# Designing a minibinder for a Vibrio Lrp/AsnC protein

The target is an Lrp/AsnC ligand binding domain-containing protein from Vibrio.

Target sequence: VQVFIHIRLDQTSFSFFEKFAKAVVLMPEIEERYSLSGDFDTMIKGRVKNMKAYQEFMSSKLGTLPGVIQTRSEGVIEEHKT

Starting binder: SKKLAAEFRKEARKIVDENKDKVNVVVLEEGEEDPDADASVAFSVEEDKNGNSKYRLRMTYNASPATMDVMNQVSDLFQRIFGQ

In silico complex, binder last:
């Protein structure tokens, strides 16, 4: 399952952005990270095995990082038939 | 492939309706968004010139347990119908 996770970070301290960036480098589930303009500060492009693995990733890793105020995720599955 | 797409849409709607009391899941058309919903499901099928079908399930959601349970059911249904 391909996931796109939009994240709003606490902007009261610049260290939250640095802590977030350092932590996500260590997470193999994360393929790419993008800076955004708008309501969300960053978007993570990642891949997990299934939606249960996504839930574990958010509850134990990404969603527990300091400064994460809000997340909104998009999961995409594609199947091809010939 | 239209038959499989219709089967998926019917069963996915059933899953969503059965869980209305727990979560507000919106079934969307391709390209639509509803940022106020707890979750959304958008299903599309595209066929190319060679008759190949691409089935796509796009889900948007928060990480609440009830929302994730519904999204797991819908994703499992998608893979059962269209998967290998």
């Amino acid at each position: 399952v391909q996931v796109f996770i939009h994240i709003r970070l606490d902007q009261t301290s610049f260290s939250f952005f640095e802590k977030f960036a350092k932590a996500v480098v260590l997470m193999p589930e994360i393929e790419e990270r993008y800076s955004l303009s708008g309501d969300f500060d960053t978007m993570i492009k990642g891949r997990v095995k299934n939606m249960k693995a996504y839930q574990e990733f958010m509850s134990s890793k990404l969603g527990t990082l300091p400064g994460v105020i809000q997340t909104r995720s998009e999961g995409v599955i594609e199947e091809h038939k010939t | 492939s239209k038959k499989l797409a219709a089967e998926f849409r019917k069963e996915a709607r059933k899953i969503v309706d059965e869980n209305k009391d727990k979560v507000n899941v919106v079934v969307l058309e391709e390209g639509e968004e509803d940022p106020d919903a707890d979750a959304s499901v958008a299903f599309s099928v595209e066929e190319d010139k060679n008759g190949n079908s691409k089935y796509r399930l796009r889900m948007t959601y928060n990480a609440s347990p009830a929302t994730m349970d519904v999204m797991n059911q819908v994703s499992d249904l998608f893979q059962r119908i269209f998967g290998q």

Every structure and every change in binding described here comes from computer prediction, not measurement.

## The third strand and second helix

What happens with lysine in place of Thr60 on the binder's third strand, plus threonine, tyrosine and phenylalanine in place of Pro65, Met68 and Met71 on its second helix? Predicted affinity falls. Binder Met68 originally rests against target Met51, Tyr54 and Gln55, where a rigid ring may fit less easily. But the new complex cannot be modelled reliably, so the cause stays open.

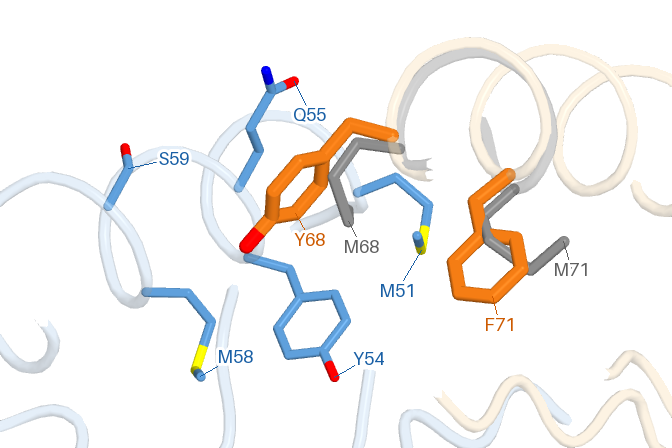
Tyrosine and phenylalanine in place of binder Met68 and Met71, old side chains gray and new orange, with target Met51, Tyr54 and Gln55 in blue. These views use one predicted model apiece and draw its polar contacts as dashes; the description keeps to bonds found in a majority of the models.

How about isoleucine in place of the strand's Tyr61 and tryptophan in place of the helix's Phe82? Predicted affinity holds about level, although the binder sits differently. Its residue 61 gives up packing around target Met51 and Tyr54 and moves its backbone hydrogen bond from target Ser73 to Thr71, while its residue 82 leaves target Glu79.

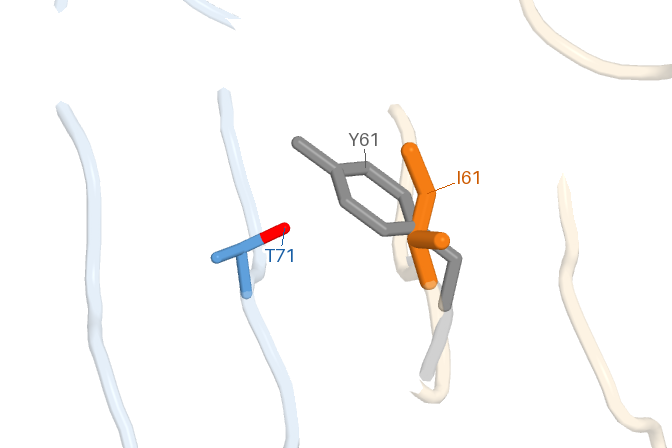
Isoleucine in place of binder Tyr61 near target Thr71, with the old binder overlaid on the new pose.

And phenylalanine in place of Tyr61, alone? Predicted affinity rises, making this the best design so far. The ring still lies against target Met51, Tyr54 and Ser73, and binder Asn62 gains a hydrogen bond to target Arg72. Only a hydroxyl is removed, suggesting that this partly hydrophobic patch prefers a nonpolar ring.

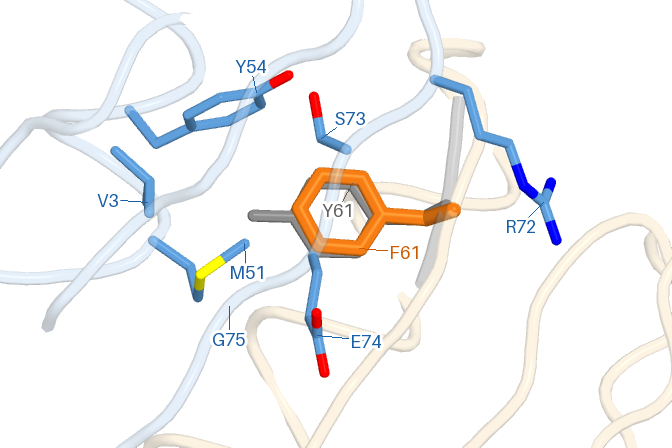
Phenylalanine in place of binder Tyr61, beside target Met51, Tyr54 and Ser73.

Building on that, what follows from methionine in place of Leu4 in the first helix, glutamate in place of loop residue Asp38, and lysine and tyrosine in place of Met71 and Phe82? Predicted affinity falls sharply. The binder shifts, and its residues 4, 38 and 82 lose touch with the target. A charge at binder position 71, formerly near target Met51, may be unwelcome, but it is one change among four.

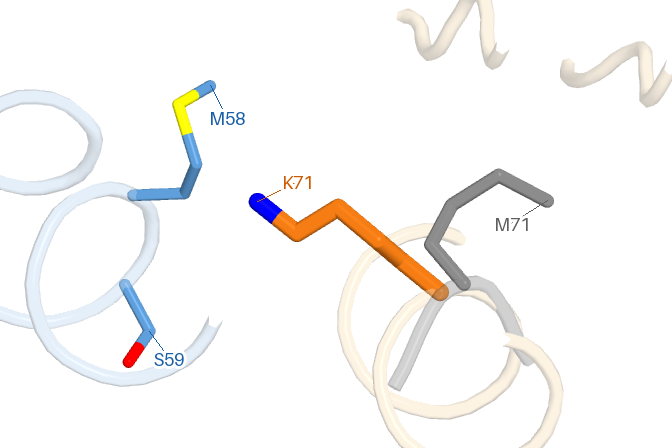
Lysine in place of binder Met71 near target Met58 and Ser59, with the old binder overlaid on the new pose.

## Along the target's last strand and around its Met51

Does glycine in place of Asn52, early in the binder's third strand, matter? Predicted affinity hardly moves. Packing against target Thr82 dwindles to a graze, so that contact seems dispensable.

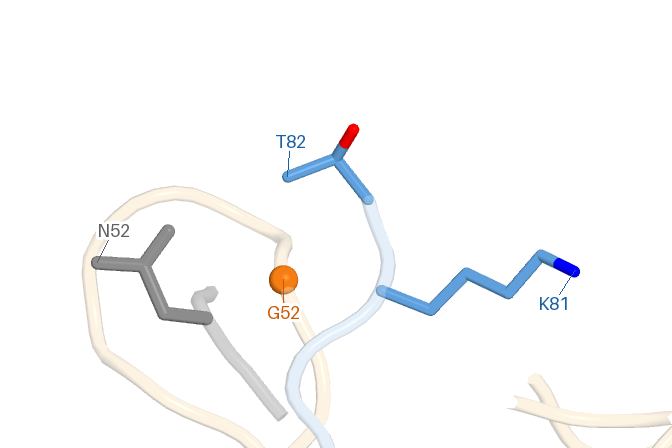
Glycine in place of binder Asn52, near target Lys81 and Thr82.

What of arginine in place of Lys54 on that strand, with glutamate in place of the terminal Gln84? Predicted affinity stays much the same. Binder residue 54 keeps its contact with target His80 but loses a salt bridge to Glu78, apparently at little cost. Either terminal residue only brushes target Lys81.

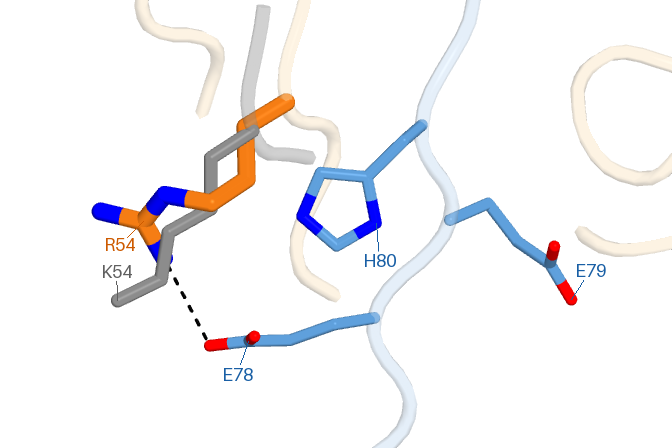
Arginine in place of binder Lys54, near target Glu78 and His80.

What does tyrosine do in place of Ser75 on the second helix? It leaves predicted affinity essentially unchanged. Serine scarcely reaches the target, whereas tyrosine meets target Val1, Asn50, Met51 and Ile77 and hydrogen-bonds to the Lys49 backbone. Binder Met59, however, loses packing against target Gly75 and Ile77, which may cancel the gain.

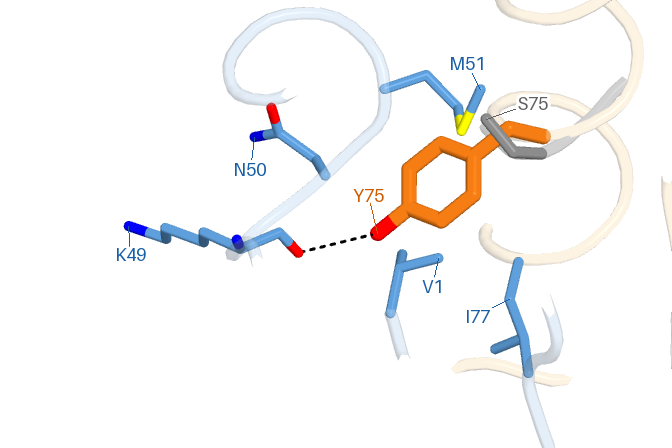
Tyrosine in place of binder Ser75, among target Val1, Lys49, Asn50, Met51 and Ile77.

What if the binder has lysine in place of Met71 and histidine in place of Gln84? Predicted affinity falls steeply. The binder repositions, its lysine skimming target Gln55 and Met58 and its histidine finding no lasting partner. Both designs with this lysine move and fare badly, which casts suspicion on it without isolating it.

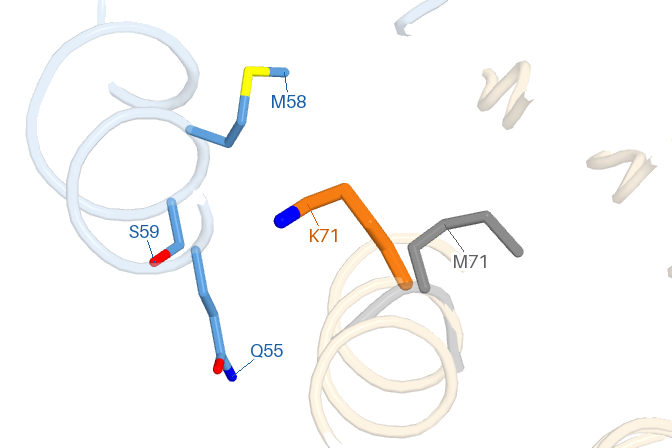
Lysine in place of binder Met71 near target Gln55 and Met58, with the old binder overlaid on the new pose.

How does the third strand take aspartate in place of Asn52 and serine in place of Arg56? Predicted affinity is steady. Aspartate keeps the contact with target Thr82, while serine loses arginine's packing on target Val76 and trades its salt bridge to Glu78 for a hydrogen bond. Again, a bridge there looks optional.

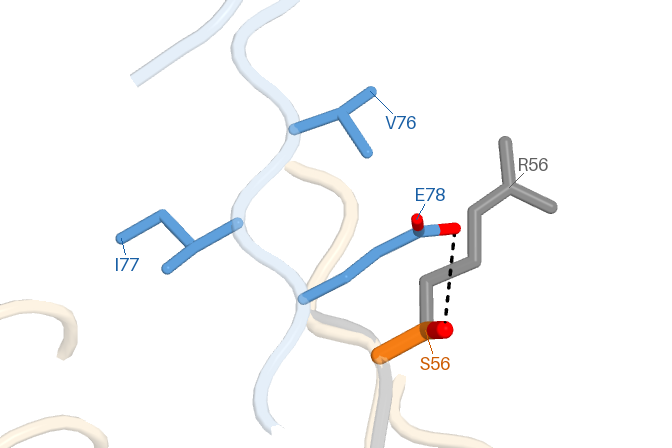
Serine in place of binder Arg56, near target Val76 and Glu78.

Further along, what about phenylalanine in place of Met59? Predicted affinity falls. The ring keeps methionine's partners, target Met51, Gly75 and Ile77, but binder Thr60 loses contact with target Glu74. A flexible chain may fill this space with less disturbance to its neighbor.

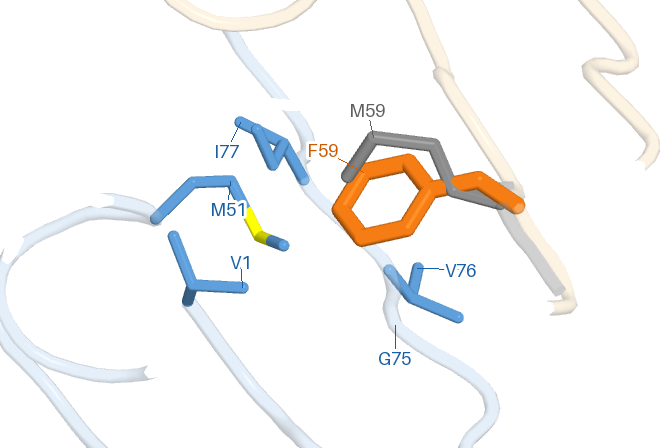
Phenylalanine in place of binder Met59, against target Met51, Gly75 and Ile77.

## The second helix and the loop before it

What comes of asparagine in place of the loop's Ala63 and arginine in place of the helix's Gln79? Predicted affinity rises, and both join Phe61 in the best design so far. Alanine has no stable partner, but asparagine hydrogen-bonds to target Tyr54 and Thr71. The long, positive arginine engages target residues that glutamine only grazes, bonding to the Lys49 backbone, lying against Ile77 and forming a salt bridge with Glu79. Either substitution, or both, could explain the gain.

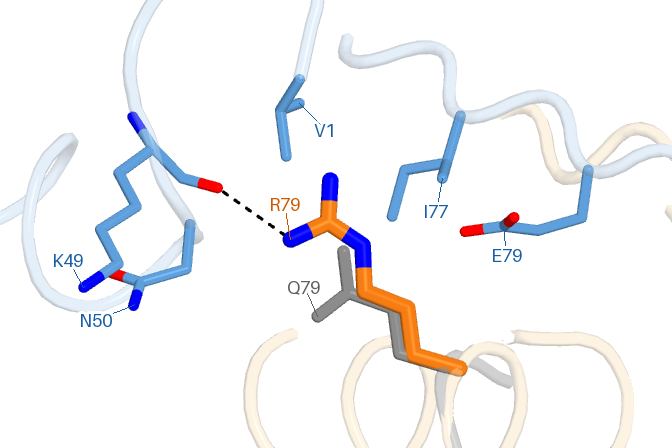
Arginine in place of binder Gln79, with target Lys49, Ile77 and Glu79.

Now, what about lysine in place of the strand's Arg56, with arginine, valine and alanine in place of the helix's Asn72, Phe82 and Gly83? Predicted affinity rises again, and all four carry forward. Binder Arg72 exchanges asparagine's hydrogen bonds for broader packing across target Met51, Lys52 and Gln55. Binder Val82 stays on target Glu79 and adds a backbone hydrogen bond to Lys81, which the alanine only brushes. These gains may outweigh the salt bridge that binder residue 56 loses with target Glu78.

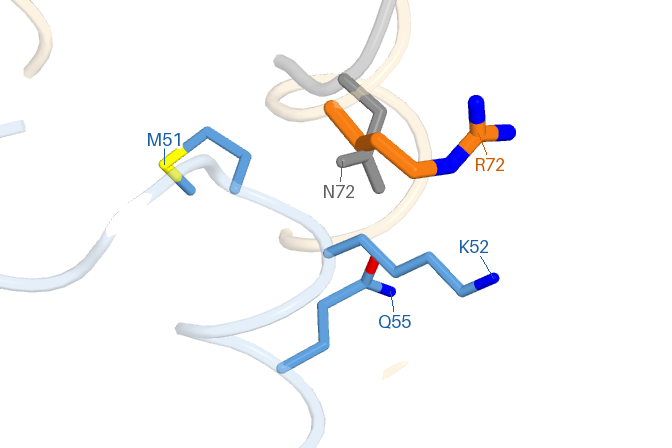
Arginine in place of binder Asn72, beside target Met51, Lys52 and Gln55.

## The paired strands and a neighboring loop

What happens with leucine, tyrosine and proline in place of the strand's Lys54, Lys56 and Thr60, plus glutamine in place of Val82? Predicted affinity falls a long way, and no dependable arrangement emerges. The old residues touch target Glu74, Val76 and Glu78 through His80. Proline lacks a backbone hydrogen donor and often distorts strands, making it a plausible but unproven cause.

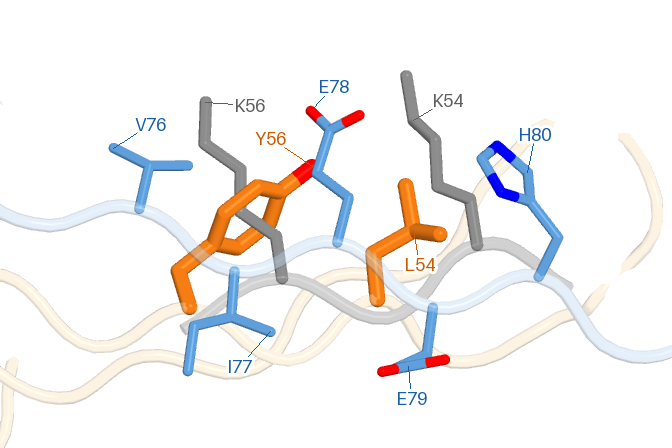
Leucine and tyrosine in place of binder Lys54 and Lys56, overlaid on the earlier pose near target Val76, Glu78 and His80.

Does glutamate in place of Ala37, in a binder loop, make a difference? Predicted affinity falls. Alanine's backbone hydrogen bond to target Arg72 disappears as the binder moves. Although glutamate could in principle pair with arginine, this spot seems to suit a small residue.

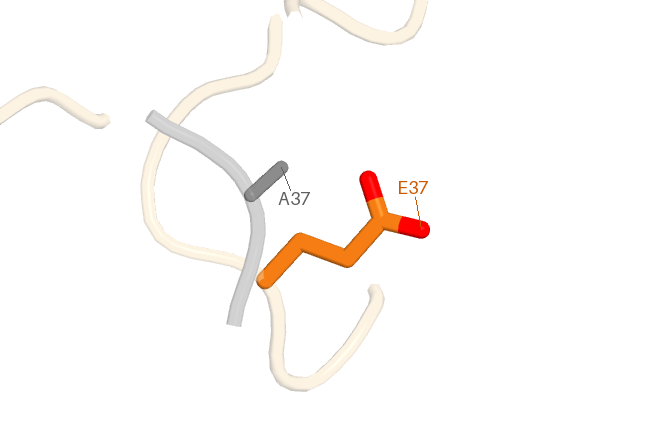
Glutamate in place of binder Ala37, with the old binder overlaid on the new pose.

How about valine in place of Phe43 on the second strand, with aspartate and glutamate in place of Asn52 and Lys54 on the third? Predicted affinity rises, giving a new best design so far. Both acidic side chains gain hydrogen bonds to target His80, whose ring can donate to them, and binder Leu4 settles against target Lys81. The aspartate appeared earlier without benefit, so it may need its new companions. Binder residue 43 has no stable target contact either way, leaving its role unexplained.

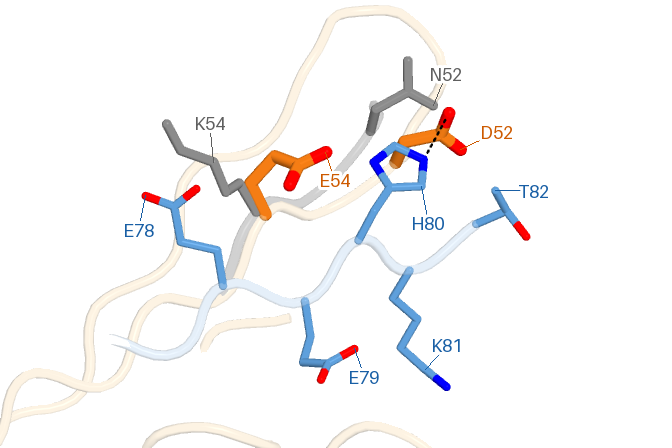
Aspartate and glutamate in place of binder Asn52 and Lys54, near target His80 and Thr82.

What follows from methionine in place of Ala37, asparagine in place of Glu54 and isoleucine in place of Phe61? There is a large fall in predicted affinity. The binder moves, and these positions lose their hydrogen bonds to target Arg72, His80 and Ser73. Isoleucine again pairs with target Thr71, hinting that the ring helps align the strands, though the earlier isoleucine design suffered no clear loss.

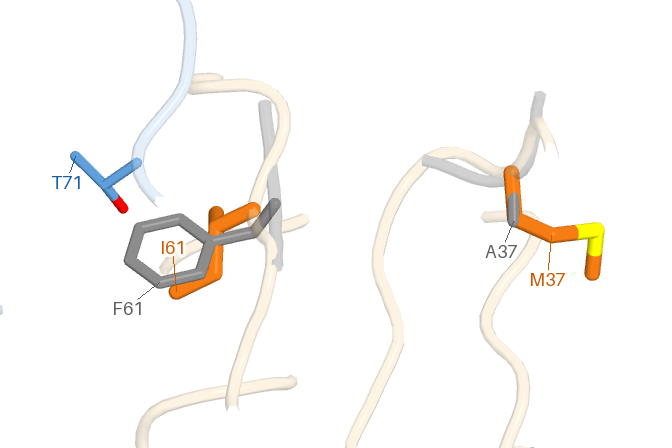
Isoleucine and methionine in place of binder Phe61 and Ala37, with target Thr71 and the old binder overlaid on the new pose.

## The second helix's contact face

What do histidine in place of Met68 and tyrosine in place of Arg79 do? Predicted affinity falls heavily. In a changed pose, binder residue 68 leaves target Tyr54, Gln55 and Met58 for Gly63. Tyrosine meets target Met51, without arginine's links to Lys49 and Glu79. Lost hydrophobic packing and lost charge pairing may both contribute.

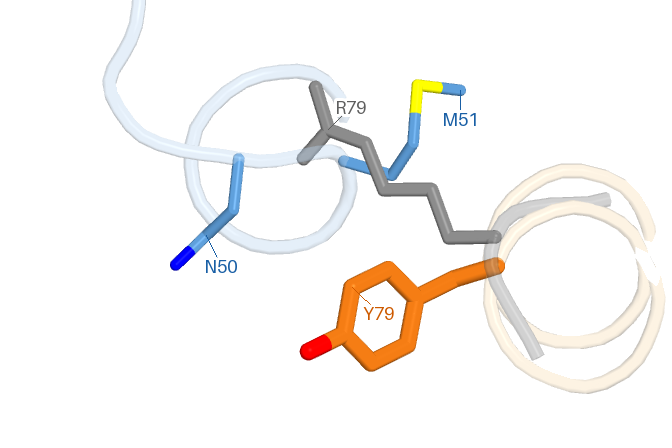
Tyrosine in place of binder Arg79 near target Asn50 and Met51, with the old binder overlaid on the new pose.

And tyrosine in place of the helix's Phe78, with asparagine in place of Asp38 and isoleucine in place of the strand's Ser53? Predicted affinity falls. Tyrosine hydrogen-bonds to the backbone of target Ile77, asparagine's backbone bonds to target Arg72, and isoleucine preserves the strand pairing. Yet target Glu79 loses both the ring's packing and its salt bridge with binder Arg79, and binder Met59 leaves target Ile77. These losses may outweigh the new bonds.

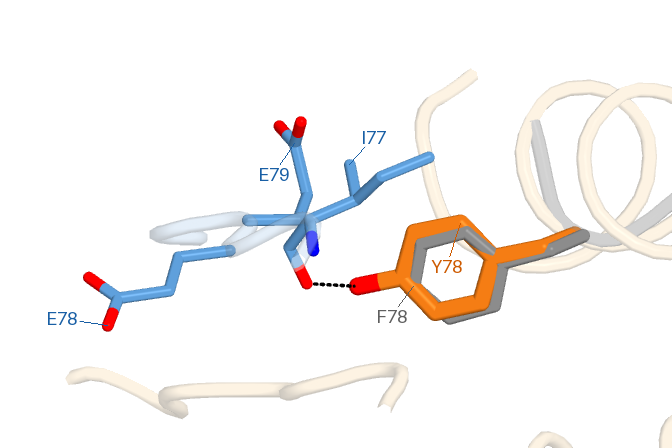
Tyrosine in place of binder Phe78, near target Ile77 and Glu79.

## The whole interface

The best design overall is the one that adds Val43, Asp52 and Glu54 to the binder's previously retained Lys56, Phe61, Asn63, Arg72, Arg79, Val82 and Ala83. Its predicted affinity is far above the starting binder's, and its interface is modelled with confidence.

Final binder: SKKLAAEFRKEARKIVDENKDKVNVVVLEEGEEDPDADASVAVSVEEDKNGDSEYKLRMTFNNSPATMDVMRQVSDLFRRIVAQ

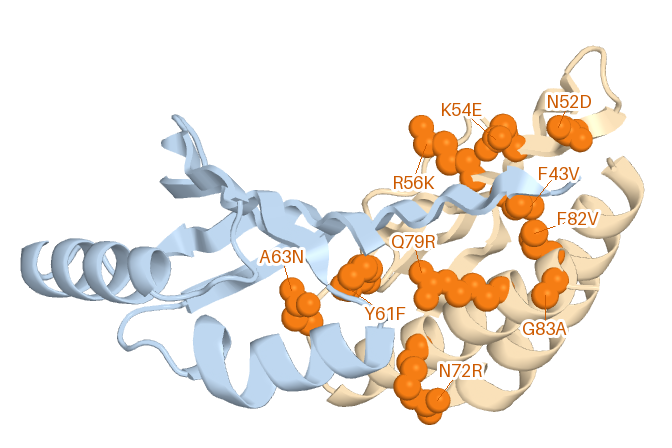
The final complex, target pale blue and binder pale orange, with side chains that differ from the start as orange spheres.

So what does this target want? The predictions favor a binder strand whose residues 53, 55, 57, 59 and 61 pair, backbone to backbone, with the target from Lys81 to Ser73. Around target Met51 and Tyr54, they favor hydrophobic binder side chains: flexible Met59 and aromatic Phe61, each supported by a single substitution, and probably Met68. A small residue suits binder position 37.

With less certainty, because these changes come in groups, they favor acidic binder residues 52 and 54 beside target His80, asparagine at binder 63 bonding to target Tyr54 and Thr71, and arginines at binder 72 and 79 reaching target Gln55 and Glu79, respectively.

They argue against glutamate at binder position 37 and phenylalanine at 59 and, more tentatively, against lysine at 71, proline in the pairing strand, or replacing binder Met68 and Arg79 together. They also suggest weighing each new contact against those it displaces.